# Tuning a minibinder against YqeC

The target was YqeC, a selenium-dependent hydroxylase accessory protein from Dielma fastidiosa, and the sequence used may represent just one domain of it. The site combined a strand near the C-terminus, the face of a neighbouring helix and the tail of the chain.

Target sequence: MIKRQCICVIGAGGKTSLIRLLMDKYKDRKVIVSTTVHMERPACMLVEKEDVNQVQKALMHENVIACVHDSRRGVTGFTKECLRQLYPLCDLMLIEADGNHNHPFKVDRDHEPSLVDFMTLGIAVLSMSAYGQSFAEAAYPAAFSAEYCQCEINDPIDEAAFIKAAKQLISRFNKTASCLLLTHCSKQTAAAARAIRRALDVEVIIWWEGEKEYEENSLCL

Starting design, a minibinder of 65 residues: MKKKSNWFEFKDKIKTDEGEKELIILYDLNNDRMIVEVDGEEYDIELDDEEIEVVKEIVKLLKLR

The two are predicted to dock like this:
């Protein structure tokens, strides 16, 4: 049984995919999706008016809804105060809390992320698909991220850069429980992902997509 | 064809009569399955109730429970 959680997701290279995965995983629970920035339109019922009663009525008919303002290029979120009032109505609130302009790597600027003060878990996301690519190609913003990592814009994004970016993103959650999610790991980047995990004091989860052979000693929950 | 799976890998430690051992836990979020590796090897392991609770707490964090 899930305790009520409010998860803010920041970083780059898998935030939307994580949110979709969690929406599907918890589709039998009451889930509210929103953002404090711009995000892609979620594939669920939208509630577009900042009205607690309308959201409550929507949750009587749909388990997973988005509390957002629709637009031509995606959606924007409800105010943080409205989201605070909505939080007791759901089991899980998912908030995309910064932007990455479809890049697999970033550090946040000083005004980022835009968190809610009732969040219970922060997830920072970085994609291993950025490993070995240049900051110019893979980082958002490219010049700022390179400078923060003490690199040139055409330098490869290496383990040290991932560690610096991860520490910066995690620091934005302050004392709230948090973890790093390394997405798009492959056999080619596995050693790097695990080295990054060894170098960090926070929980680091490595996300593998695809089939896995099962052993007799596997646990089934 | 095999099922689509999203495996989340995390690491922890357990205490045994032979000392501290490293766990690698792979959790299939889509199918609620896990694989446990102890000191880099997958095998059947005997966990006492306390060790099982540690594994459950780690899974709870991944499953957001």
């Amino acid at each position: 049984m899930i305790k009520r959680q409010c998860i803010c997701v920041i970083g780059a290279g898998g935030k939307t995919s994580l949110i979709r995965l969690l929406m599907d995983k918890y589709k039998d629970r009451k889930v509210i999706v929103s953002t404090t920035v711009h995000m892609e339109r979620p594939a669920c019922m939208l509630v577009e008016k900042e009205d607690v009663n309308q959201v409550q009525k929507a949750l009587m008919h749909e388990n997973v809804i988005a509390c957002v303002h629709d637009s031509r290029r995606g959606v924007t979120g409800f105010t943080k105060e409205c989201l605070r009032q909505l939080y007791p109505l759901c089991d899980l609130m998912l908030i995309e809390a910064d932007g990455n302009h479809n890049h697999p790597f970033k550090v946040d600027r000083d005004h980022e992320p835009s968190l809610v003060d009732f969040m219970t878990l922060g997830i920072a996301v970085l994609s291993m698909s950025a490993y070995g690519q240049s900051f110019a190609e893979a980082a958002y913003p490219a010049a700022f991220s390179a400078e923060y990592c003490q690199c040139e814009i055409n330098d490869p994004i290496d383990e040290a850069a991932f560690i610096k970016a991860a520490k910066q993103l995690i620091s934005r959650f302050n004392k709230t429980a948090s973890c790093l999610l390394l997405t798009h790991c492959s056999k080619q980047t596995a050693a790097a992902a695990r080295a990054i995990r060894r170098a960090l004091d926070v929980e680091v989860i490595i996300w593998w997509e695809g089939e896995k052979e099962y052993e007799e000693n596997s646990l089934c929950l | 064809m095999k099922k689509k799976s999203n495996w989340f890998e995390f690491k922890d430690k357990i205490k045994t009569d032979e000392g501290e051992k490293e766990l690698i836990i792979l959790y299939d979020l889509n199918n609620d399955r896990m694989i446990v590796e102890v000191d880099g090897e997958e095998y059947d392991i005997e966990l006492d109730d306390e060790e099982i609770e540690v594994v459950k707490e780690i899974v709870k964090l991944l499953k957001l429970r």

All structures and binding outcomes here are in silico predictions from a model of the interface, not measurements.

In the starting complex, the binder's first strand paired with the target strand carrying I206 and W208. On one face of this shared sheet, binder side chains met the target's L21, I205 and W207; on the other, they reached its W208, R194 and R197. Further contacts ran to the target's helical K25 and Y26 and along its tail, from Y214 to L221. Every mutation below was made in the binder, on the best design so far.

## 1. F10H and L29Y

As a variant of the starting design, F10H with L29Y was predicted to be a weaker binder. The binder's F10, in the first strand, had only grazed target R197, E203 and V204. Its loop residue L29 had rested against target L21 and made a backbone hydrogen bond to target K25.

The variant could not be placed reliably, so there were no new contacts to read. Both mutations put polar groups on previously hydrophobic side chains, which may have been costly, but I could not assign the loss to either.

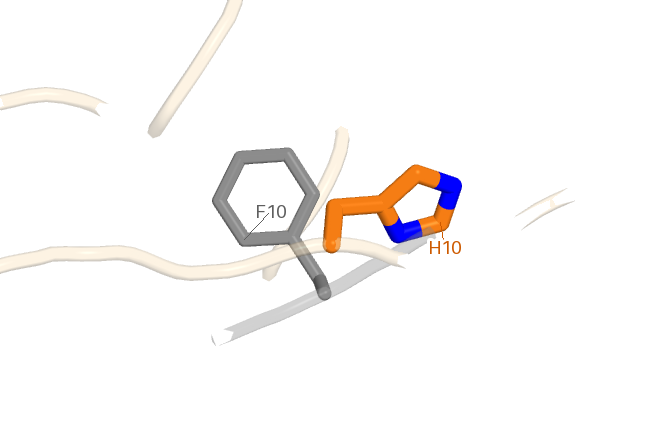
F10H, with the old binder laid onto the new pose and no target residue near enough to draw; close-ups show the old side chain in gray, the new in orange and target residues in blue. Each close-up shows one of several predicted models, with close polar atoms joined by dashes; a bond that most other predictions lack is treated as absent in the text.

## 2. N6Y and F8W

When N6Y and F8W were introduced, what we saw was looser predicted binding. Both positions lay on the same face of the binder's first strand. N6 had touched target L21 and hydrogen-bonded to target W207, while F8 had nestled among the target's L18, L21, L181, I205 and W207.

No trustworthy complex emerged. My inference is that two larger aromatics, side by side, overcrowded this surface, although either alone might have been responsible.

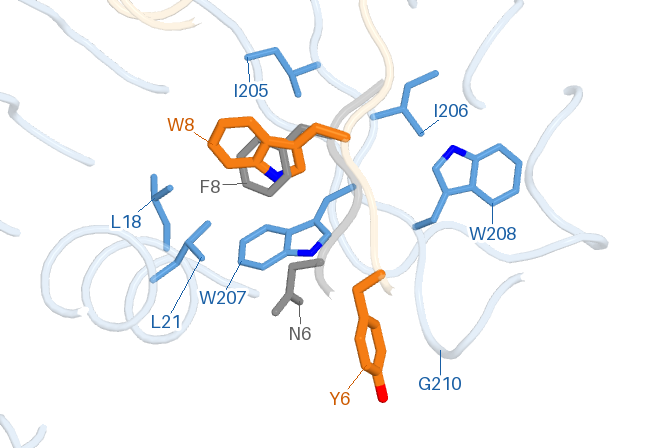
F8W and N6Y with target L18, L21, I205, I206, W207, W208 and G210.

## 3. S5A and E9R

The takeaway for S5A with E9R was that predicted binding deteriorated. The binder's loop residue S5 had bonded to target G210 through its backbone, which alanine could in principle also do. Binder E9, in the first strand, had formed salt bridges with the target's R194 and R197, hydrogen-bonded to its W208 and paired with its I206 backbone.

Arginine would put a positive charge beside two others. That seemed the likelier cause, though the variant's placement was uncertain and the mutations came together.

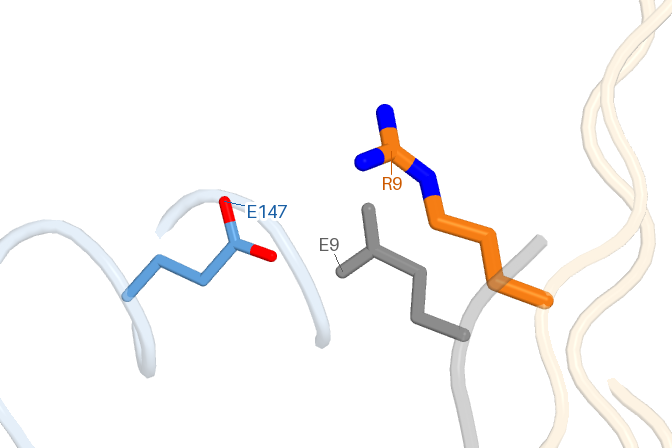
E9R with target E147, the old binder superimposed on the new pose.

## 4. N31F

The N31F variant was modelled as a weaker binder than the starting design. The binder's N31 sat in a loop and only brushed target Y214. A phenylalanine might conceivably have stacked against that tyrosine, but the model found no convincing arrangement of the complex. So faint an original contact did not explain the loss.

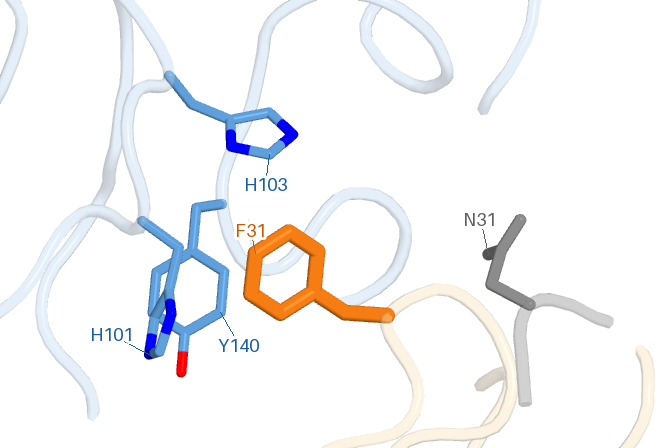
N31F with target H101, H103 and Y140, the old binder laid onto the new pose.

## 5. N6V and R33W

Introducing N6V and R33W gave looser computed binding. Each original residue had both leaned on and hydrogen-bonded to a target aromatic: binder N6 to W207, and binder R33, in the third strand, to Y214.

Valine has no side-chain hydrogen-bonding group, and tryptophan lacks arginine's flexible reach. Losing those polar contacts was a plausible cause, but with two mutations and no dependable structure it remained a guess.

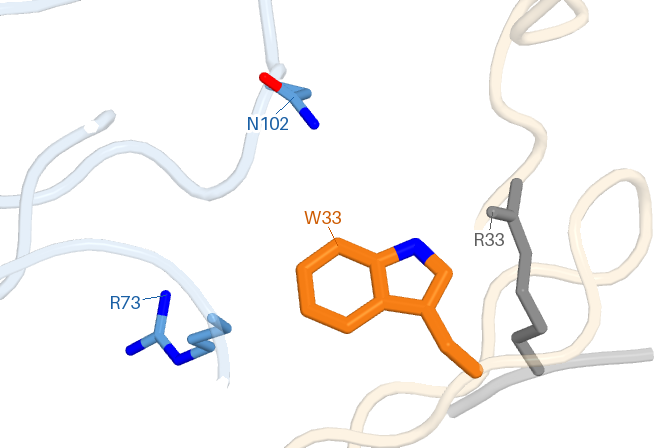
R33W with target R73 and N102, the old binder overlaid on the new pose.

## 6. K2S

For K2S, the upshot was that predicted binding held about steady. The binder's K2, in the N-terminal loop, had lain against target E211, whereas serine made no persistent contact. Elsewhere, binder L26 took over from R33 in packing against target Y214.

The lysine's contact therefore seemed to be worth little, as is common near a mobile chain end. The starting design remained the best design so far.

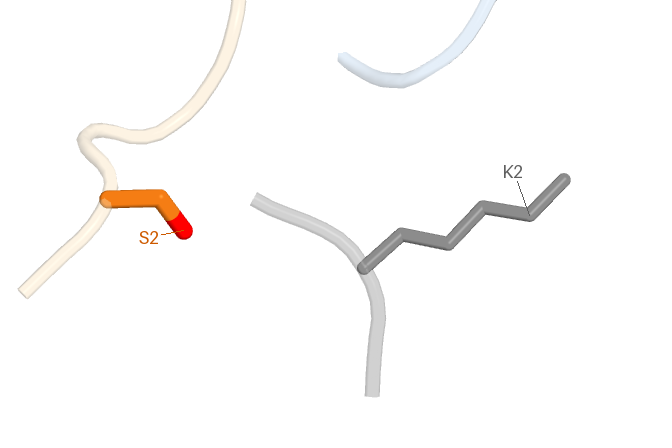
K2S, with the old binder laid onto the new pose and no target residue within drawing distance.

## 7. L29I

As a variant of the starting design, L29I was predicted to be a stronger binder. Isoleucine at this loop position kept the contact with target L21 and the backbone hydrogen bond to target K25, and it now lay against that lysine as well.

Lysine's long aliphatic stem offers a useful hydrophobic surface. Moving the side-chain branch closer to the backbone probably fitted this face of the helix better without adding bulk. L29I was carried forward.

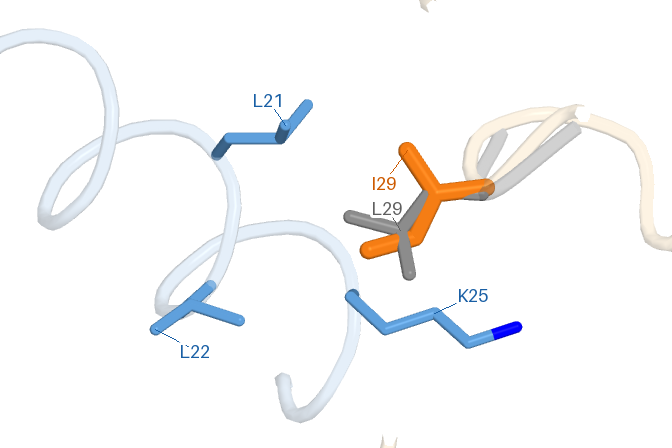
L29I with target L21, L22 and K25.

## 8. Y43N and K63F

When Y43N and K63F were added to the L29I design, what we saw was far tighter predicted binding. The binder's K63, in its C-terminal loop, had offered only a backbone hydrogen bond to target Y26. Phenylalanine instead settled against the target's L22, I123 and I205. In another binder loop, Y43 had touched target E215, and asparagine made no lasting contact.

Contacts also shifted around target Y214, which gained hydrogen bonds from binder D28 and N31 and lost touch with binder I35. Covering a hydrophobic patch with an aromatic ring was the most appealing explanation, but neither mutation was tested alone. Both were carried forward into the new best design so far.

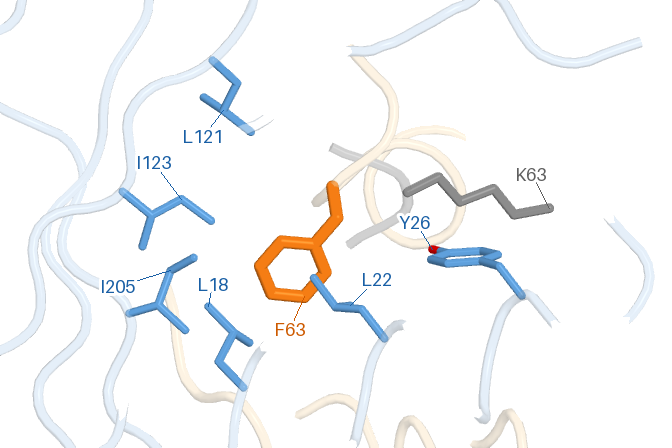
K63F with target L18, L22, Y26, L121, I123 and I205.

## 9. E9M

The takeaway for E9M was that predicted binding deteriorated sharply. In the best design so far, binder E9 bridged the target's R194 and R197 and hydrogen-bonded to its W208, while lying along its I206.

Methionine could preserve backbone pairing and some packing, but it has no charge, and the variant could not be positioned with confidence. Together with step 3, this suggested that the target's arginine pair needed an acidic partner here.

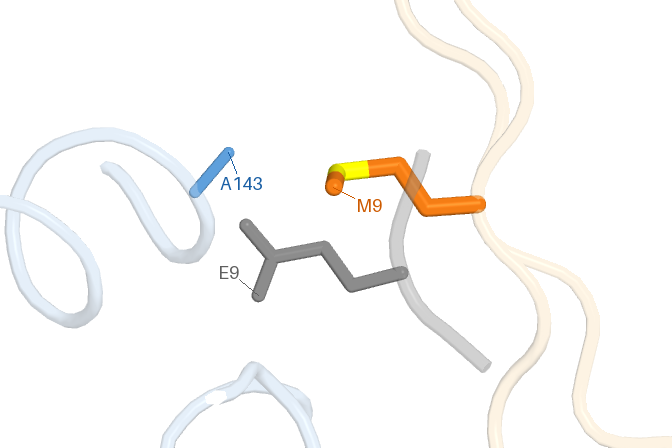
E9M with target A143, the old binder superimposed on the new pose.

## 10. K11E and N31V

The variant with K11E and N31V was predicted to be a far weaker binder than the best design so far. In the binder's first strand, E11 kept the lysine's contact with target R197 and added a salt bridge to it. Binder V31 still touched target Y214 but lost the asparagine's hydrogen bond. The bonds from binder S5 to target G210 and from binder Y27 to target K25 also disappeared.

A new salt bridge was evidently no guarantee of a gain. Since both hydrophobic replacements of N31 appeared in poorer designs, I suspected that this loop preferred a polar residue, though K11E may have contributed.

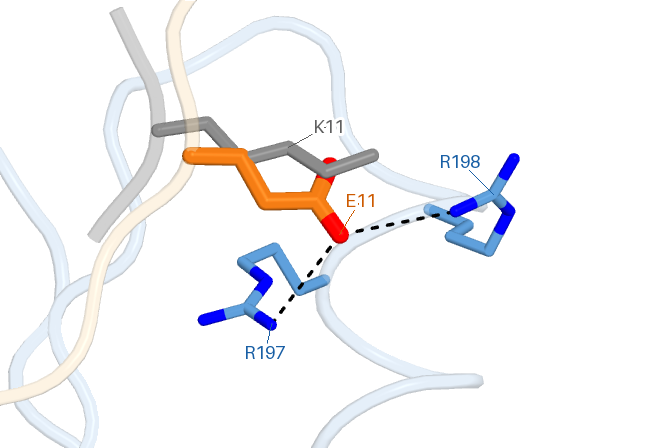
K11E with target R197 and R198.

## 11. F8I

Introducing F8I gave much looser modelled binding. The binder's F8 had spanned target L21, I205 and W207, and isoleucine reached only the latter two. Nearby, binder F10 lost contact with target I205, and binder S5 lost its bond to target G210.

Isoleucine is hydrophobic and usually comfortable in a strand, so the problem was probably shape: it lacked the reach and flat face of the ring.

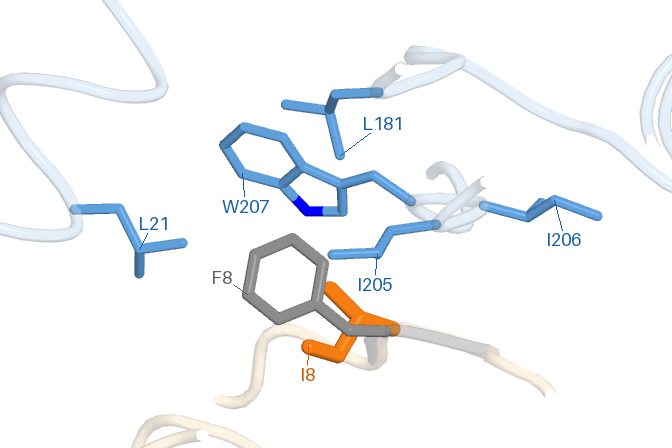
F8I with target L21, L181, I205, I206 and W207.

## 12. M34L and I35L

For M34L with I35L, the verdict was a steep fall in predicted binding. Both sat in the binder's third strand, alongside the target's tail. Binder L34 kept the backbone pairing with target L219 but lost methionine's packing against target L219 and L221. Binder L35 retained the contacts with target E215 and S218 and added N217.

The longer, unbranched methionine may have fitted the tail's leucines better. However, the mutations came together, and some first-strand contacts were lost too.

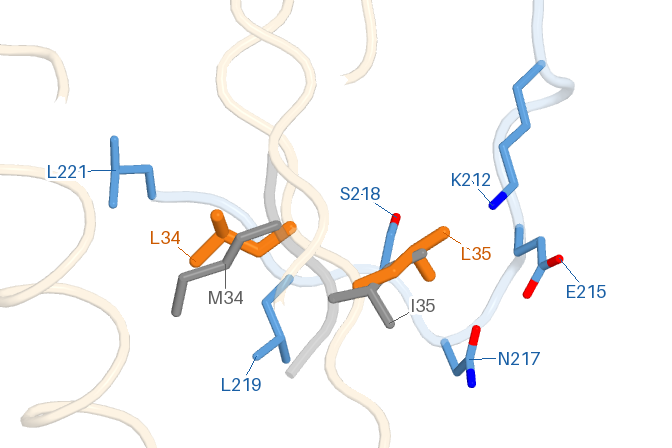
M34L and I35L with target K212, E215, N217, S218, L219 and L221.

## 13. E9M and R65N

As a variant of the best design so far, E9M with R65N was computed to be a far weaker binder. Besides removing the glutamate facing target R194 and R197, it replaced the binder's terminal R65, which had made a salt bridge to the target's E203, touched its L121 and formed a backbone hydrogen bond with its Q5.

The model settled on no reliable complex. E9M alone had already caused a large drop, so this step said little about R65N except that it provided no rescue.

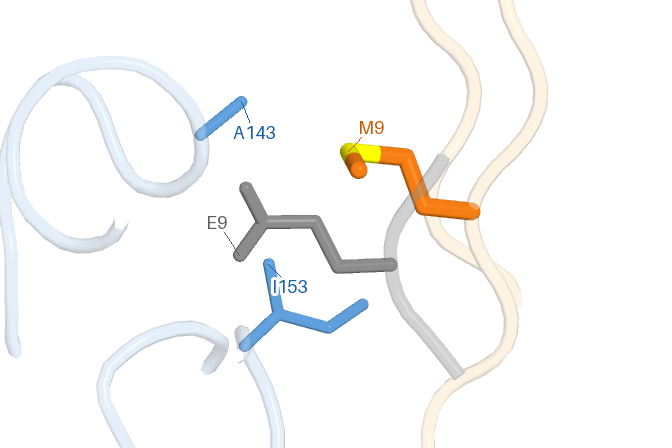
E9M with target A143 and I153, the old binder overlaid on the new pose.

## 14. D28Y and M34L

With D28Y and M34L in place, we saw looser predicted binding. In the binder's second strand, D28Y traded a hydrogen bond to target Y214 for packing against target K212 and Y214. Binder L34 held on to target L219 through both backbone and side chain this time, but again missed target L221.

The decline was smaller than in step 12. The shared loss of that contact cast suspicion on M34L, although it was never tried alone.

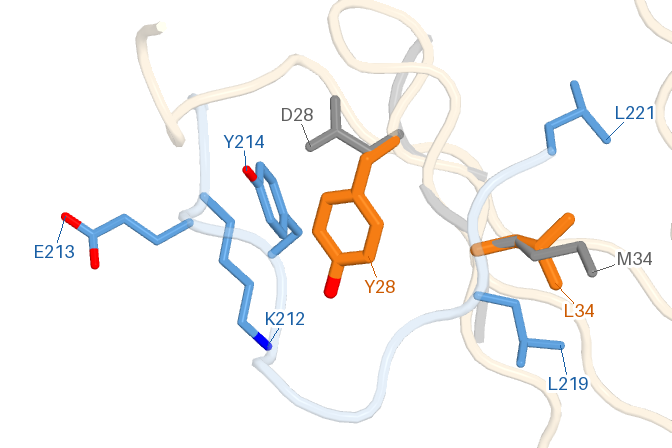
M34L and D28Y with target K212, E213, Y214, L219 and L221.

## 15. F8H

The takeaway for F8H was that modelled binding deteriorated greatly. Histidine kept a flat ring at this first-strand position, but a smaller and more polar one, and the variant had no well-defined placement.

The surface formed by target L21, I205 and W207 probably offered little to satisfy its ring nitrogens. Alongside the isoleucine and tryptophan variants, this suggested that size, shape and hydrophobicity all mattered.

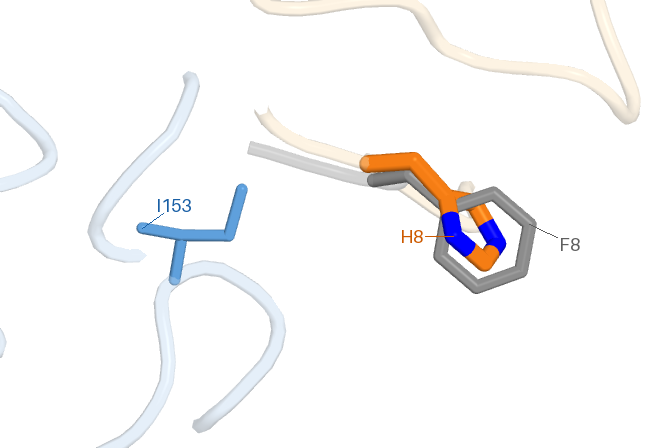
F8H with target I153, the old binder laid onto the new pose.

## 16. I52R

The I52R variant was predicted to be a far weaker binder than the best design so far. I52, in the binder's helix, had rested on target L219, which arginine scarcely reached. Binder D32 also lost its packing against target L221, and backbone hydrogen bonds from binder S5 and E9 to target G210 and R197 disappeared.

A charged side chain presumably disrupted the hydrophobic surface that held the target's tail.

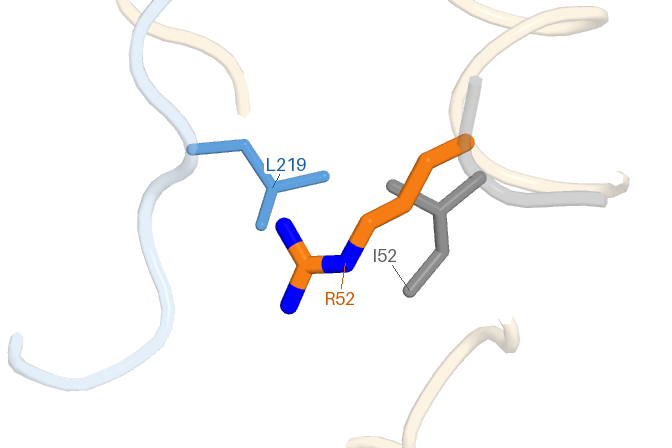
I52R with target L219.

## The best design and what the target wants

The best design overall came from step 8. It carried L29I, Y43N and K63F, had a confidently modelled interface and was predicted to bind far better than the start.

Final sequence: MKKKSNWFEFKDKIKTDEGEKELIILYDINNDRMIVEVDGEENDIELDDEEIEVVKEIVKLLFLR

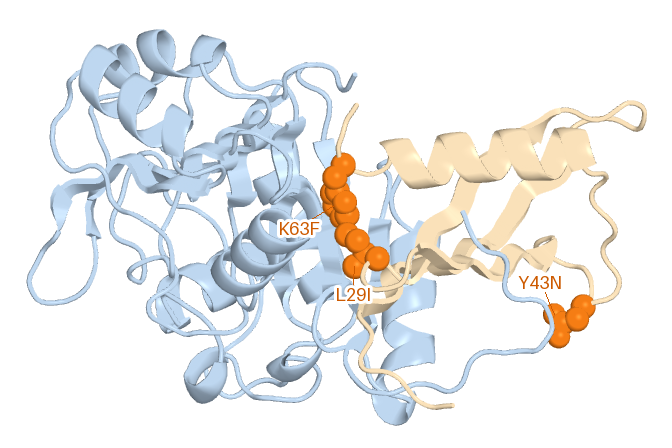
The whole final complex, with the target in pale blue, the binder in pale orange and the side chains that differ from the start as orange spheres.

The predictions favored a binder that paired backbones with the target in two places: its first strand along target I206 and W208, and its third along target L219 and L221. In the first strand, the clearest preferences were phenylalanine at binder position 8, against target L21, I205 and W207, and glutamate at position 9, facing target R194 and R197.

Around that pairing, they favored well-fitted hydrophobic side chains: isoleucine at binder position 29 against target L21 and K25, and isoleucine at 52 against target L219. Paired mutations gave less direct support for phenylalanine at 63 on the target's L22, I123 and I205, methionine at 34 against the tail's leucines, and small hydrogen-bonding residues at 28 and 31 beside target Y214. Binder position 2 appeared to matter little.

They disfavored removing or reversing the charge at binder position 9, reshaping or adding polarity to the ring at 8, making 31 hydrophobic and putting arginine at 52.